The target is a bacterial metallopeptidase family protein, possibly a single domain of it: MAATDFDQLVKRALKRIPAEFREIMQRENIAVVVLDWPDPQLVEEVLGDKTDLLYGLFTGIPLPDRQTQDMELPNIIHLFRGPLEQDFPAPGELEREVAITLFHEIGHFMGMDEETLEKRGYG

The starting binder is a nanobody of 124 residues: QVQLVESGGGMVQPGGSLRLSCAASGFTFSPLRMSWVRRAPGKGPEWVSTIHLLSGVTSYADSVKGRFTISRDNAKNTLYLQMNSLKPEDTALYYCTAISLVRSGGKVTQRLYWGQGTQVTVSS

A model of the two together, with the target as the first chain:
Amino acid sequence: MAATDFDQLVKRALKRIPAEFREIMQRENIAVVVLDWPDPQLVEEVLGDKTDLLYGLFTGIPLPDRQTQDMELPNIIHLFRGPLEQDFPAPGELEREVAITLFHEIGHFMGMDEETLEKRGYG
Amino acid sequence: QVQLVESGGGMVQPGGSLRLSCAASGFTFSPLRMSWVRRAPGKGPEWVSTIHLLSGVTSYADSVKGRFTISRDNAKNTLYLQMNSLKPEDTALYYCTAISLVRSGGKVTQRLYWGQGTQVTVSS
Repeated sequence: MAATDFDQLVKRALKRIPAEFREIMQRENIAVVVLDWPDPQLVEEVLGDKTDLLYGLFTGIPLPDRQTQDMELPNIIHLFRGPLEQDFPAPGELEREVAITLFHEIGHFMGMDEETLEKRGYG
Repeated sequence: QVQLVESGGGMVQPGGSLRLSCAASGFTFSPLRMSWVRRAPGKGPEWVSTIHLLSGVTSYADSVKGRFTISRDNAKNTLYLQMNSLKPEDTALYYCTAISLVRSGGKVTQRLYWGQGTQVTVSS
């Protein structure tokens, strides 16, 4: 899929996440940036296997770990288009998985563990 | 040991320029984000500028937009802040910060590191 089509798909996917989470993204100045593929070294560092597929990565300090006087720093969720399109080639499927990926990364920012995210139906 | 070492601070006249450097070393994993933060006398910390190293995306506080430029030399593992058109309000201790991955007990998390700061004084 062309890069501009994927950007539009991400915009649609953002509308699919719960309003509470979109409000958090605005309040905490969380931006979404699309990259084609993660560096294999990054994949190894995050997932422990450089041949694995990394769909997204939040960069920032989770809310529960922030101190009261910590300043608001710019936060980014990086989405990796290559892995996402490889595993979810159909456009409707891709849009849903991008939304799941975004929700998952925002959940990590909020301090949710994998078990909590799965119980809320966003795993 | 992770180290962030700032340099390039000093005294300068209003309207002048300075270039701050931050040498990064000792990281097991490459940093994901680096920032400049400043602390003026009697004030809390104020974010100045950020670069996200995966994407190269940069951002600036409104108070410094158009005057300051953040950059990084990946080969030298060094972060820079070019400060032009300096004002007395820019007087502060300037810190370099970085977020990097850390692995502990099989879990991967992110940790924020701070340098010691370099003093910038803008006065007549």

The site combines target strands (including Leu57 to Thr59, Ile76 and His78), a helix carrying Leu42 and Glu45, and loops at Gly60 to Ile61 and Met71 to Pro74. The nanobody meets it with its three variable loops, CDR1 to CDR3, and part of its framework. Numbering is sequential along each chain and follows no antibody scheme.

None of these binders has been made or tested, so all structures and outcomes are computed. Each candidate is compared with the reference, the best design so far.

## Candidate 1

Problem: Does changing binder histidine 52 to threonine and arginine 103 to lysine leave binding intact?

Solution: No, predicted binding is severely impaired. In the reference, His52 of CDR2 rests against target Thr59 and Ile76 and hydrogen-bonds to the Pro74 backbone, while Arg103 of CDR3 bonds to the target's Glu45 backbone. The candidate has no reliable pose, so either substitution could be responsible.

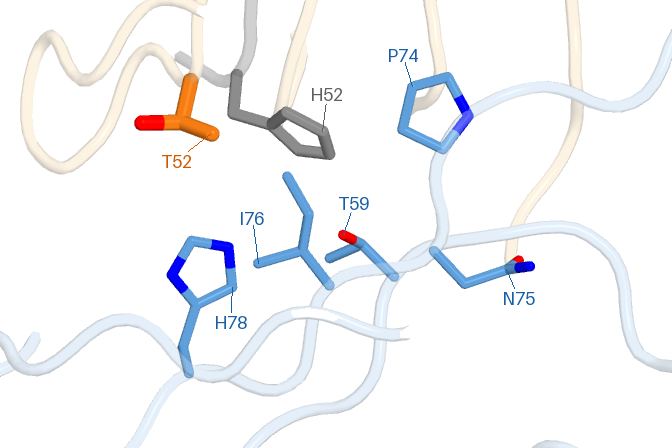
Histidine 52 to threonine near target Thr59, Pro74 and Ile76, with the old side chain gray, the new one orange and target residues blue. Throughout, dashed lines are the polar contacts of just the one model drawn; the discussion ignores those that don't recur across predictions.

## Candidate 2

Problem: Is the interaction likely to be reinforced by histidine 52 to methionine, isoleucine 99 to threonine and leucine 101 to histidine?

Solution: No, it is predicted to be badly undermined. Besides replacing the ring at 52, this alters CDR3, where Ile99 covers target Gly60 and Ile61 and the binder's Leu101 touches target Glu45. More polar side chains may pack less well here, though no dependable complex emerges to check.

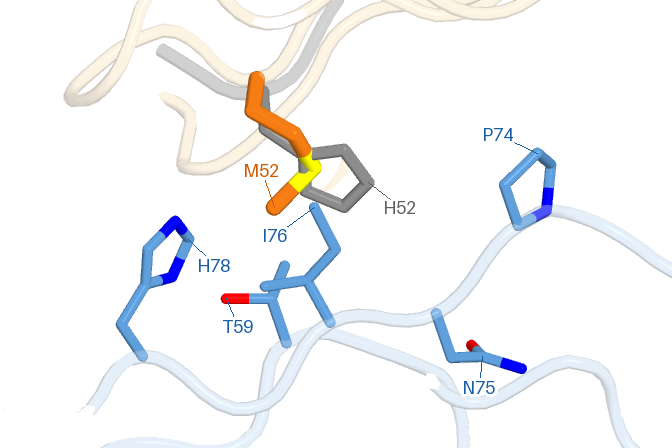
Histidine 52 to methionine, laid onto the reference pose near target Thr59, Pro74 and Ile76.

## Candidate 3

Problem: Do phenylalanine 29 to tyrosine and leucine 54 to serine reduce binding?

Solution: Yes, predicted binding falls sharply. Binder Phe29 lies against target Glu45, and binder Leu54 against target Leu42 and His78. Small, polar serine plausibly leaves that patch uncovered, but the new pose is uncertain and tyrosine may share the blame.

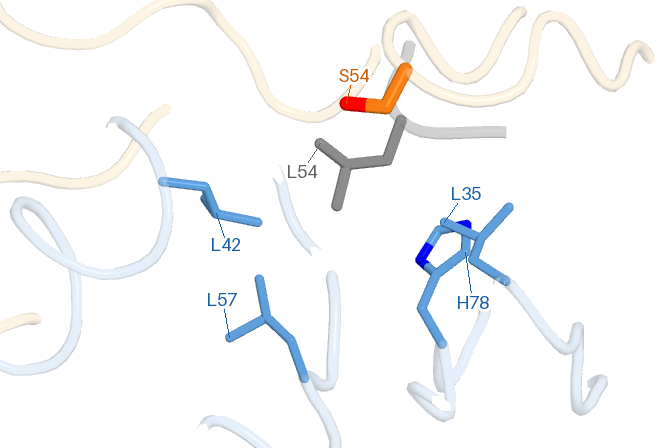
Leucine 54 to serine, laid onto the reference pose near target Leu42 and His78.

## Candidate 4

Problem: Would threonine 50 to glutamate and leucine 54 to arginine be a step backward?

Solution: Yes, modelled binding worsens greatly. Both put charge into CDR2 packing positions, with Thr50 facing target Pro74. Burying a charge without a partner is costly, which may be why no convincing bound arrangement appears.

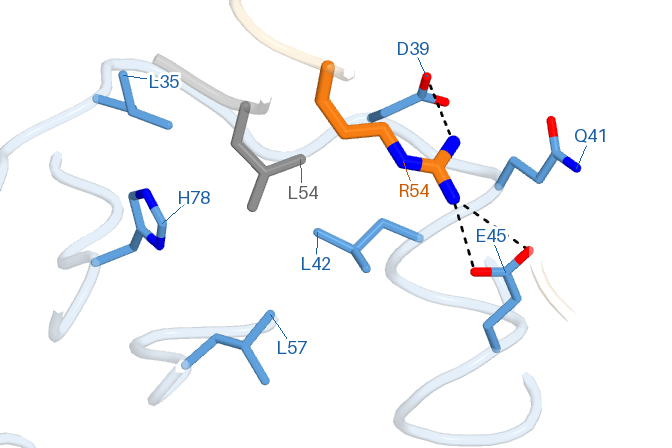
Leucine 54 to arginine near target Leu42, Glu45 and His78.

## Candidate 5

Problem: How do valine 108 to tryptophan and glutamine 110 to phenylalanine affect the bound state?

Solution: It is predicted to be strongly destabilised. Binder Val108 only grazes the target helix, but Gln110 hydrogen-bonds to the backbone of target Phe58 and Gly60. A phenylalanine side chain cannot make those bonds, a plausible cause, although the candidate's pose is unresolved.

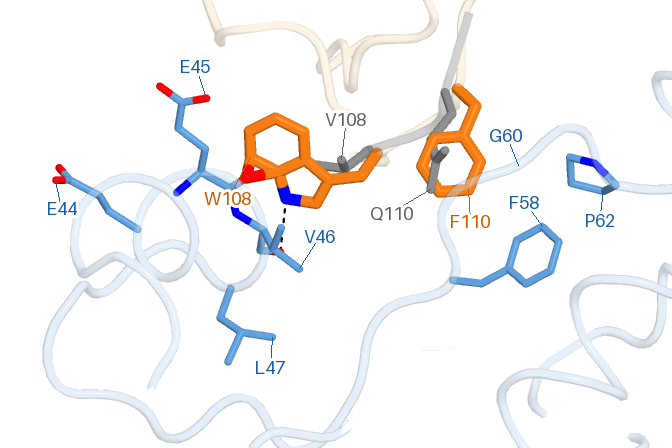
Glutamine 110 to phenylalanine and valine 108 to tryptophan near target Glu45, Val46, Phe58 and Gly60.

## Candidate 6

Problem: Does binding survive serine 30 to aspartate and isoleucine 99 to tyrosine intact?

Solution: No, it is predicted to suffer heavily. Binder Ser30 sits at the edge of target Glu45, which could repel aspartate, and tyrosine may be too large for isoleucine's place against target Gly60 and Ile61. Without a trustworthy pose, both remain inferences.

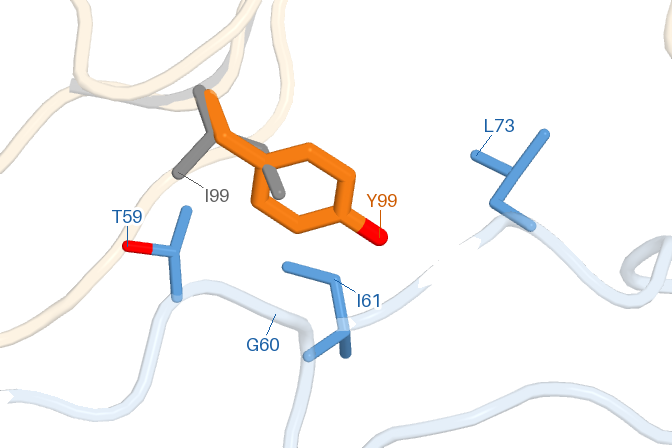
Isoleucine 99 to tyrosine, laid onto the reference pose near target Gly60 and Ile61.

## Candidate 7

Problem: Are histidine 52 to lysine and leucine 101 to tyrosine likely to reinforce the interaction?

Solution: No, the computed interaction is far weaker. Lysine puts a flexible, charged chain where a ring meets target Thr59 and Ile76, and tyrosine adds bulk beside target Glu45. Either could disturb the fit, and the candidate cannot be placed with confidence.

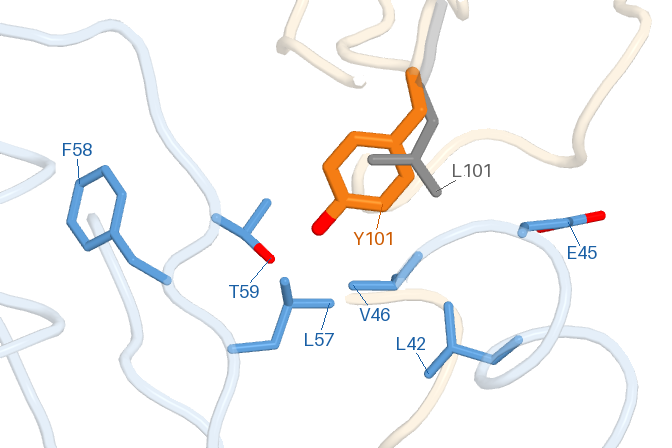
Leucine 101 to tyrosine, laid onto the reference pose near target Glu45 and Val46.

## Candidate 8

Problem: Do serine 30 to phenylalanine, arginine 33 to valine and leucine 54 to valine reduce binding?

Solution: No, they increase predicted binding, and this becomes the reference. Binder position 33 trades contact with target Leu73 and a bond to the Pro74 backbone for contact with Thr59. Binder Val54 keeps target Leu42 and His78 and adds Phe80, while binder His52 gains a hydrogen bond to target Thr59. The new Phe30 finds no lasting partner. No single substitution can take the credit.

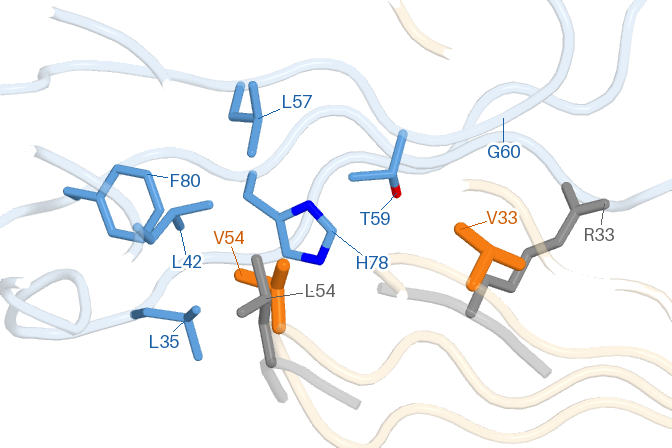
Leucine 54 to valine and arginine 33 to valine near target Leu42, Thr59, His78 and Phe80.

## Candidate 9

Problem: Would phenylalanine 29 to glycine, valine 33 to tyrosine and valine 54 to leucine set the binder back?

Solution: Yes, predicted binding worsens. The new Tyr33 hydrogen-bonds to target Thr59, Gly60 and Pro74, but Gly29 gives up most contact with the target helix and Leu54 loses target Phe80. The pose shifts, separating binder Trp47 from target Pro74 and breaking binder Gln110's bond to target Phe58. The new bonds may come at the expense of the wider fit.

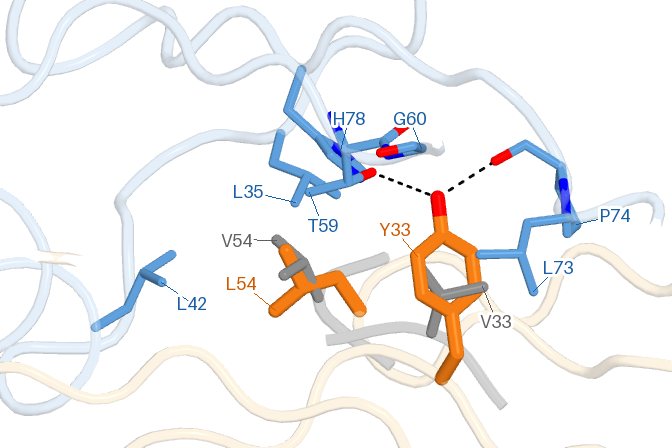
Valine 33 to tyrosine and valine 54 to leucine near target Thr59, Gly60, Pro74 and His78.

## Candidate 10

Problem: What do valine 33 to arginine and histidine 52 to phenylalanine do to the bound state?

Solution: They are predicted to stabilise it, and both carry forward. Binder Arg33 recovers target Leu73 and the bond to the Pro74 backbone. Binder Phe52 gives up histidine's hydrogen bonds but lies across target Thr59, Pro74, Asn75 and Ile76. Alongside the threonine, methionine and lysine results, this suggests the surface suits a flat ring.

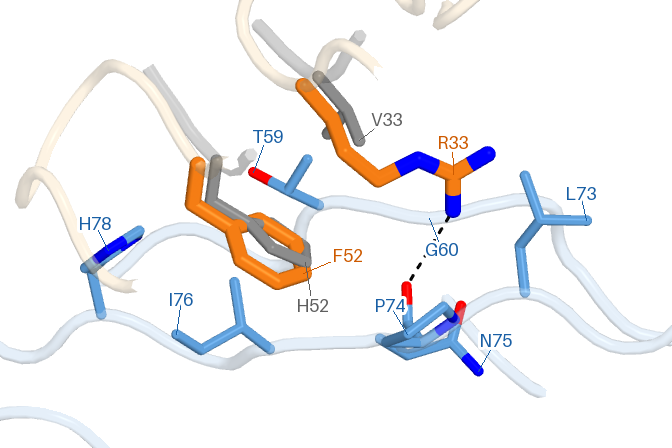
Histidine 52 to phenylalanine and valine 33 to arginine near target Thr59 and Leu73 to Ile76.

## Candidate 11

Problem: Do phenylalanine 29 to asparagine and leucine 112 to methionine leave binding intact?

Solution: Yes, predicted binding is essentially untouched, and the reference stays. Binder Asn29 keeps target Glu45 but loses Gln41 and Leu42. Binder Met112 settles against target Ile61 and Leu73, where leucine only brushes Ile61, so gains and losses may cancel.

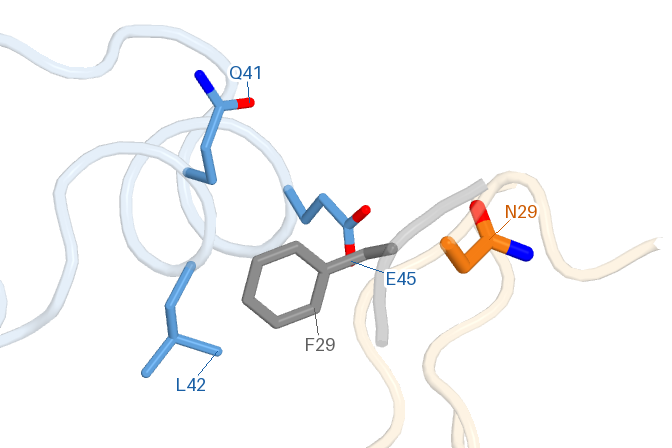
Phenylalanine 29 to asparagine near target Gln41, Leu42 and Glu45.

## Candidate 12

Problem: Is the interaction likely to be reinforced by leucine 32 to isoleucine and valine 108 to leucine?

Solution: No, it is expected to weaken. Binder Ile32 still meets target Thr59, and Leu108 makes firmer contact with target Val46, but binder Phe29 loses target Gln41 and Leu42. Isoleucine's branching near the backbone might nudge CDR1, though the local contacts do not explain the decline.

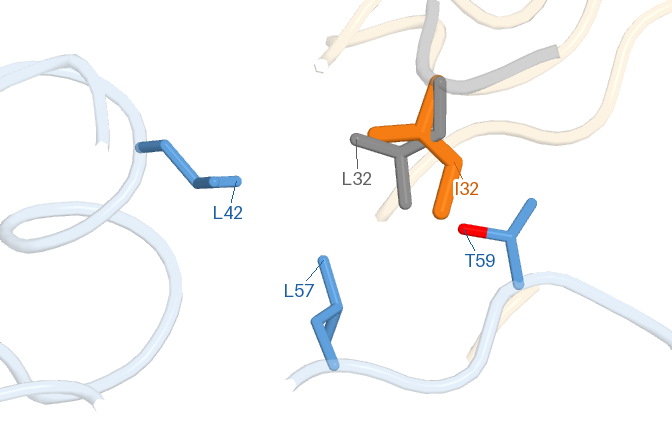
Leucine 32 to isoleucine near target Leu42, Leu57 and Thr59.

## Candidate 13

Problem: Do proline 31 to isoleucine and valine 54 to leucine reduce binding?

Solution: No, modelled binding increases, making this the reference. Binder position 31 has no stable target contact either way, and Leu54 keeps target Leu42 and His78 while losing Phe80. Binder Phe30 now covers target Asp39, Gln41 and Leu42, taking over from Phe29, although binder Arg103 loses its bond to target Glu45. Removing proline may let CDR1 rearrange, but that substitution is not isolated.

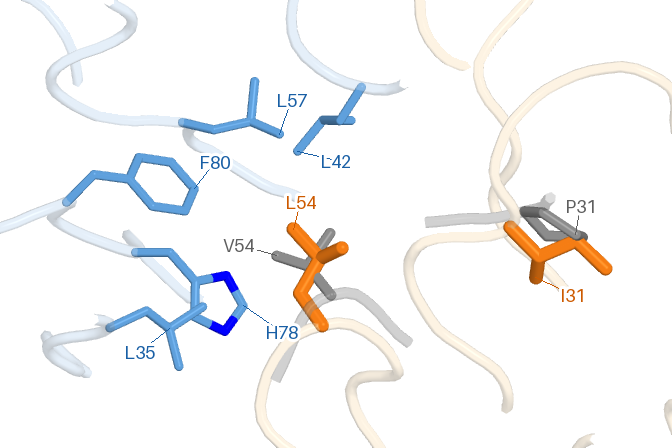
Valine 54 to leucine and proline 31 to isoleucine, with target Leu42, His78 and Phe80.

## Candidate 14

Problem: Would leucine 32 to arginine and serine 55 to tyrosine be a step backward?

Solution: Yes, a large one in predicted binding. Binder Leu32 nestles against target Leu57 and Thr59, while Ser55 fits beside target Leu35 and hydrogen-bonds to His78. Charge at the first site or bulk at the second could spoil the fit, but there is no reliable pose to tell which.

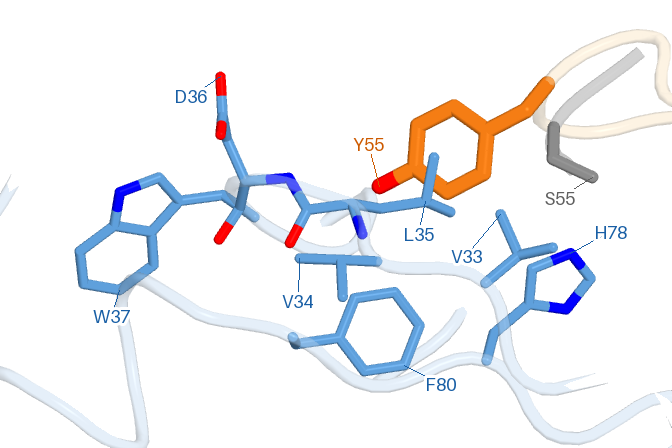
Serine 55 to tyrosine, laid onto the reference pose near target Leu35, His78 and Phe80.

## Candidate 15

Problem: How does the bound state respond to phenylalanine 29 to glycine, phenylalanine 30 to arginine and phenylalanine 52 to histidine?

Solution: It is predicted to be destabilised. Binder Arg30 forms salt bridges with target Asp39 and Glu45, but Gly29 scarcely reaches the target. Binder His52 regains its bond to the target's Pro74 backbone yet packs only against Ile76. The polar gains apparently do not repay the lost aromatic packing.

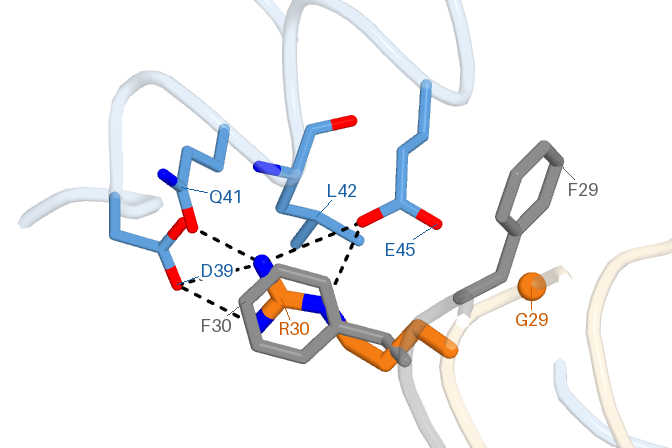
Phenylalanine 30 to arginine and phenylalanine 29 to glycine near target Asp39, Leu42 and Glu45.

## Candidate 16

Problem: Do arginine 33 to phenylalanine and valine 57 to tyrosine leave binding intact?

Solution: No, computed binding is greatly impaired. Binder Phe33 touches target Thr59, losing Leu73 and the Pro74 bond. Binder Tyr57 keeps valine's partners, target Val33 and Ile76, but neighbouring binder residues 32, 52 and 55 lose some packing. Valine at 33 makes the same trade in a favored design, so crowding by the added rings seems a likelier cause than the lost bond.

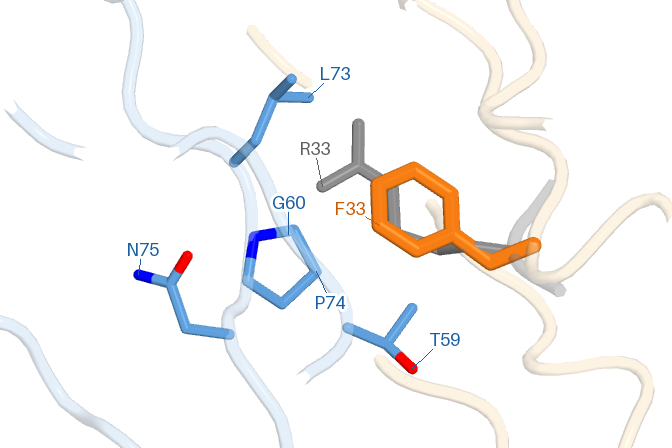
Arginine 33 to phenylalanine near target Thr59, Leu73 and Pro74.

## Candidate 17

Problem: Are phenylalanine 29 to glycine and arginine 33 to glutamine likely to reinforce the interaction?

Solution: No, it is predicted to stay about the same, and the reference is kept. Binder Gly29 largely lets go of target Glu45, and Gln33 swaps target Leu73 and Pro74 for Thr59. Binder Arg103 regains its bond to target Glu45 and binder Leu112 reaches target Leu73, which may compensate.

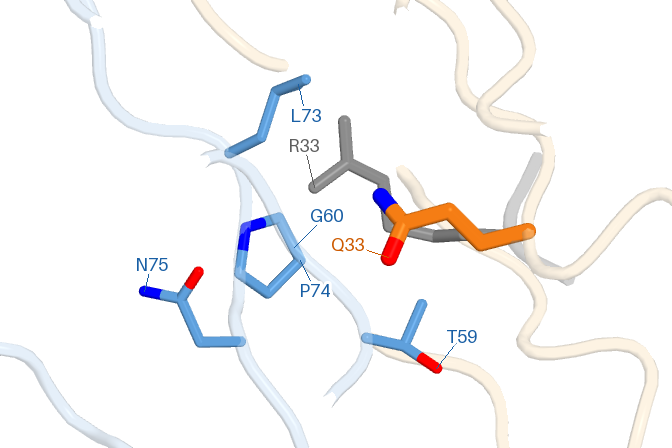
Arginine 33 to glutamine near target Thr59, Leu73 and Pro74.

## Candidate 18

Problem: Do serine 35 to phenylalanine and glutamine 110 to threonine reduce binding?

Solution: Yes, predicted binding drops steeply. Binder Thr110 seems too short to keep the bonds to the backbone of target Phe58 and Gly60. Binder Phe35 presses on target Leu73, which serine only skims, but its bulk may also hurt: binder Thr50 and Phe52 lose target Pro74 and Thr59, respectively.

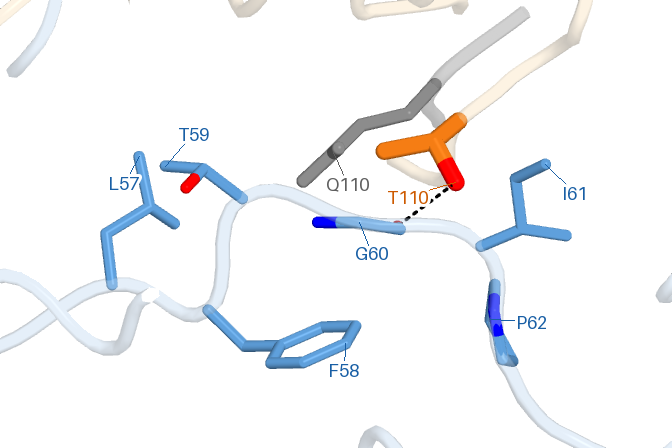
Glutamine 110 to threonine near target Phe58, Gly60, Ile61 and Pro62.

## What the predictions favor

The best design is candidate 13: QVQLVESGGGMVQPGGSLRLSCAASGFTFFILRMSWVRRAPGKGPEWVSTIFLLSGVTSYADSVKGRFTISRDNAKNTLYLQMNSLKPEDTALYYCTAISLVRSGGKVTQRLYWGQGTQVTVSS

It is predicted to bind far better than the start, with a confidently modelled interface. Its net substitutions are serine 30 to phenylalanine, proline 31 to isoleucine and histidine 52 to phenylalanine.

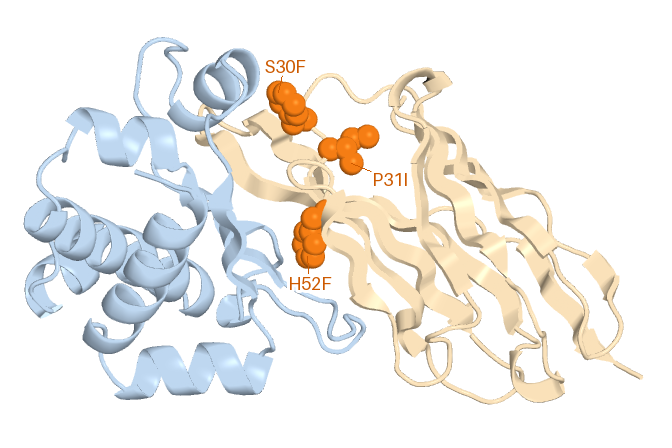
The final complex, with the target pale blue, the binder pale orange and side chains that differ from the start as orange spheres.

Every candidate combines substitutions, so preferences at single positions are inferred. The predictions favor broad nonpolar packing: binder Phe52 across target Thr59 and Pro74 to Ile76, and binder Phe30, alongside Ile31, against the target helix. Binder Leu32, Ile99 and leucine or valine at 54 extend this surface, while framework Val37, Pro45 and Trp47 cover the target loop around Met71. The favored polar anchors are binder Gln110, long enough to reach the target backbone, and a small Ser55 beside target His78.

Binder position 29 can accept smaller residues, and 33 accommodates arginine, glutamine or valine. The predictions argue against aromatic rings at 33, charge at packing positions 32, 50, 52 and 54, extra bulk at 35, 55, 57 and 99, and losing the glutamine at 110.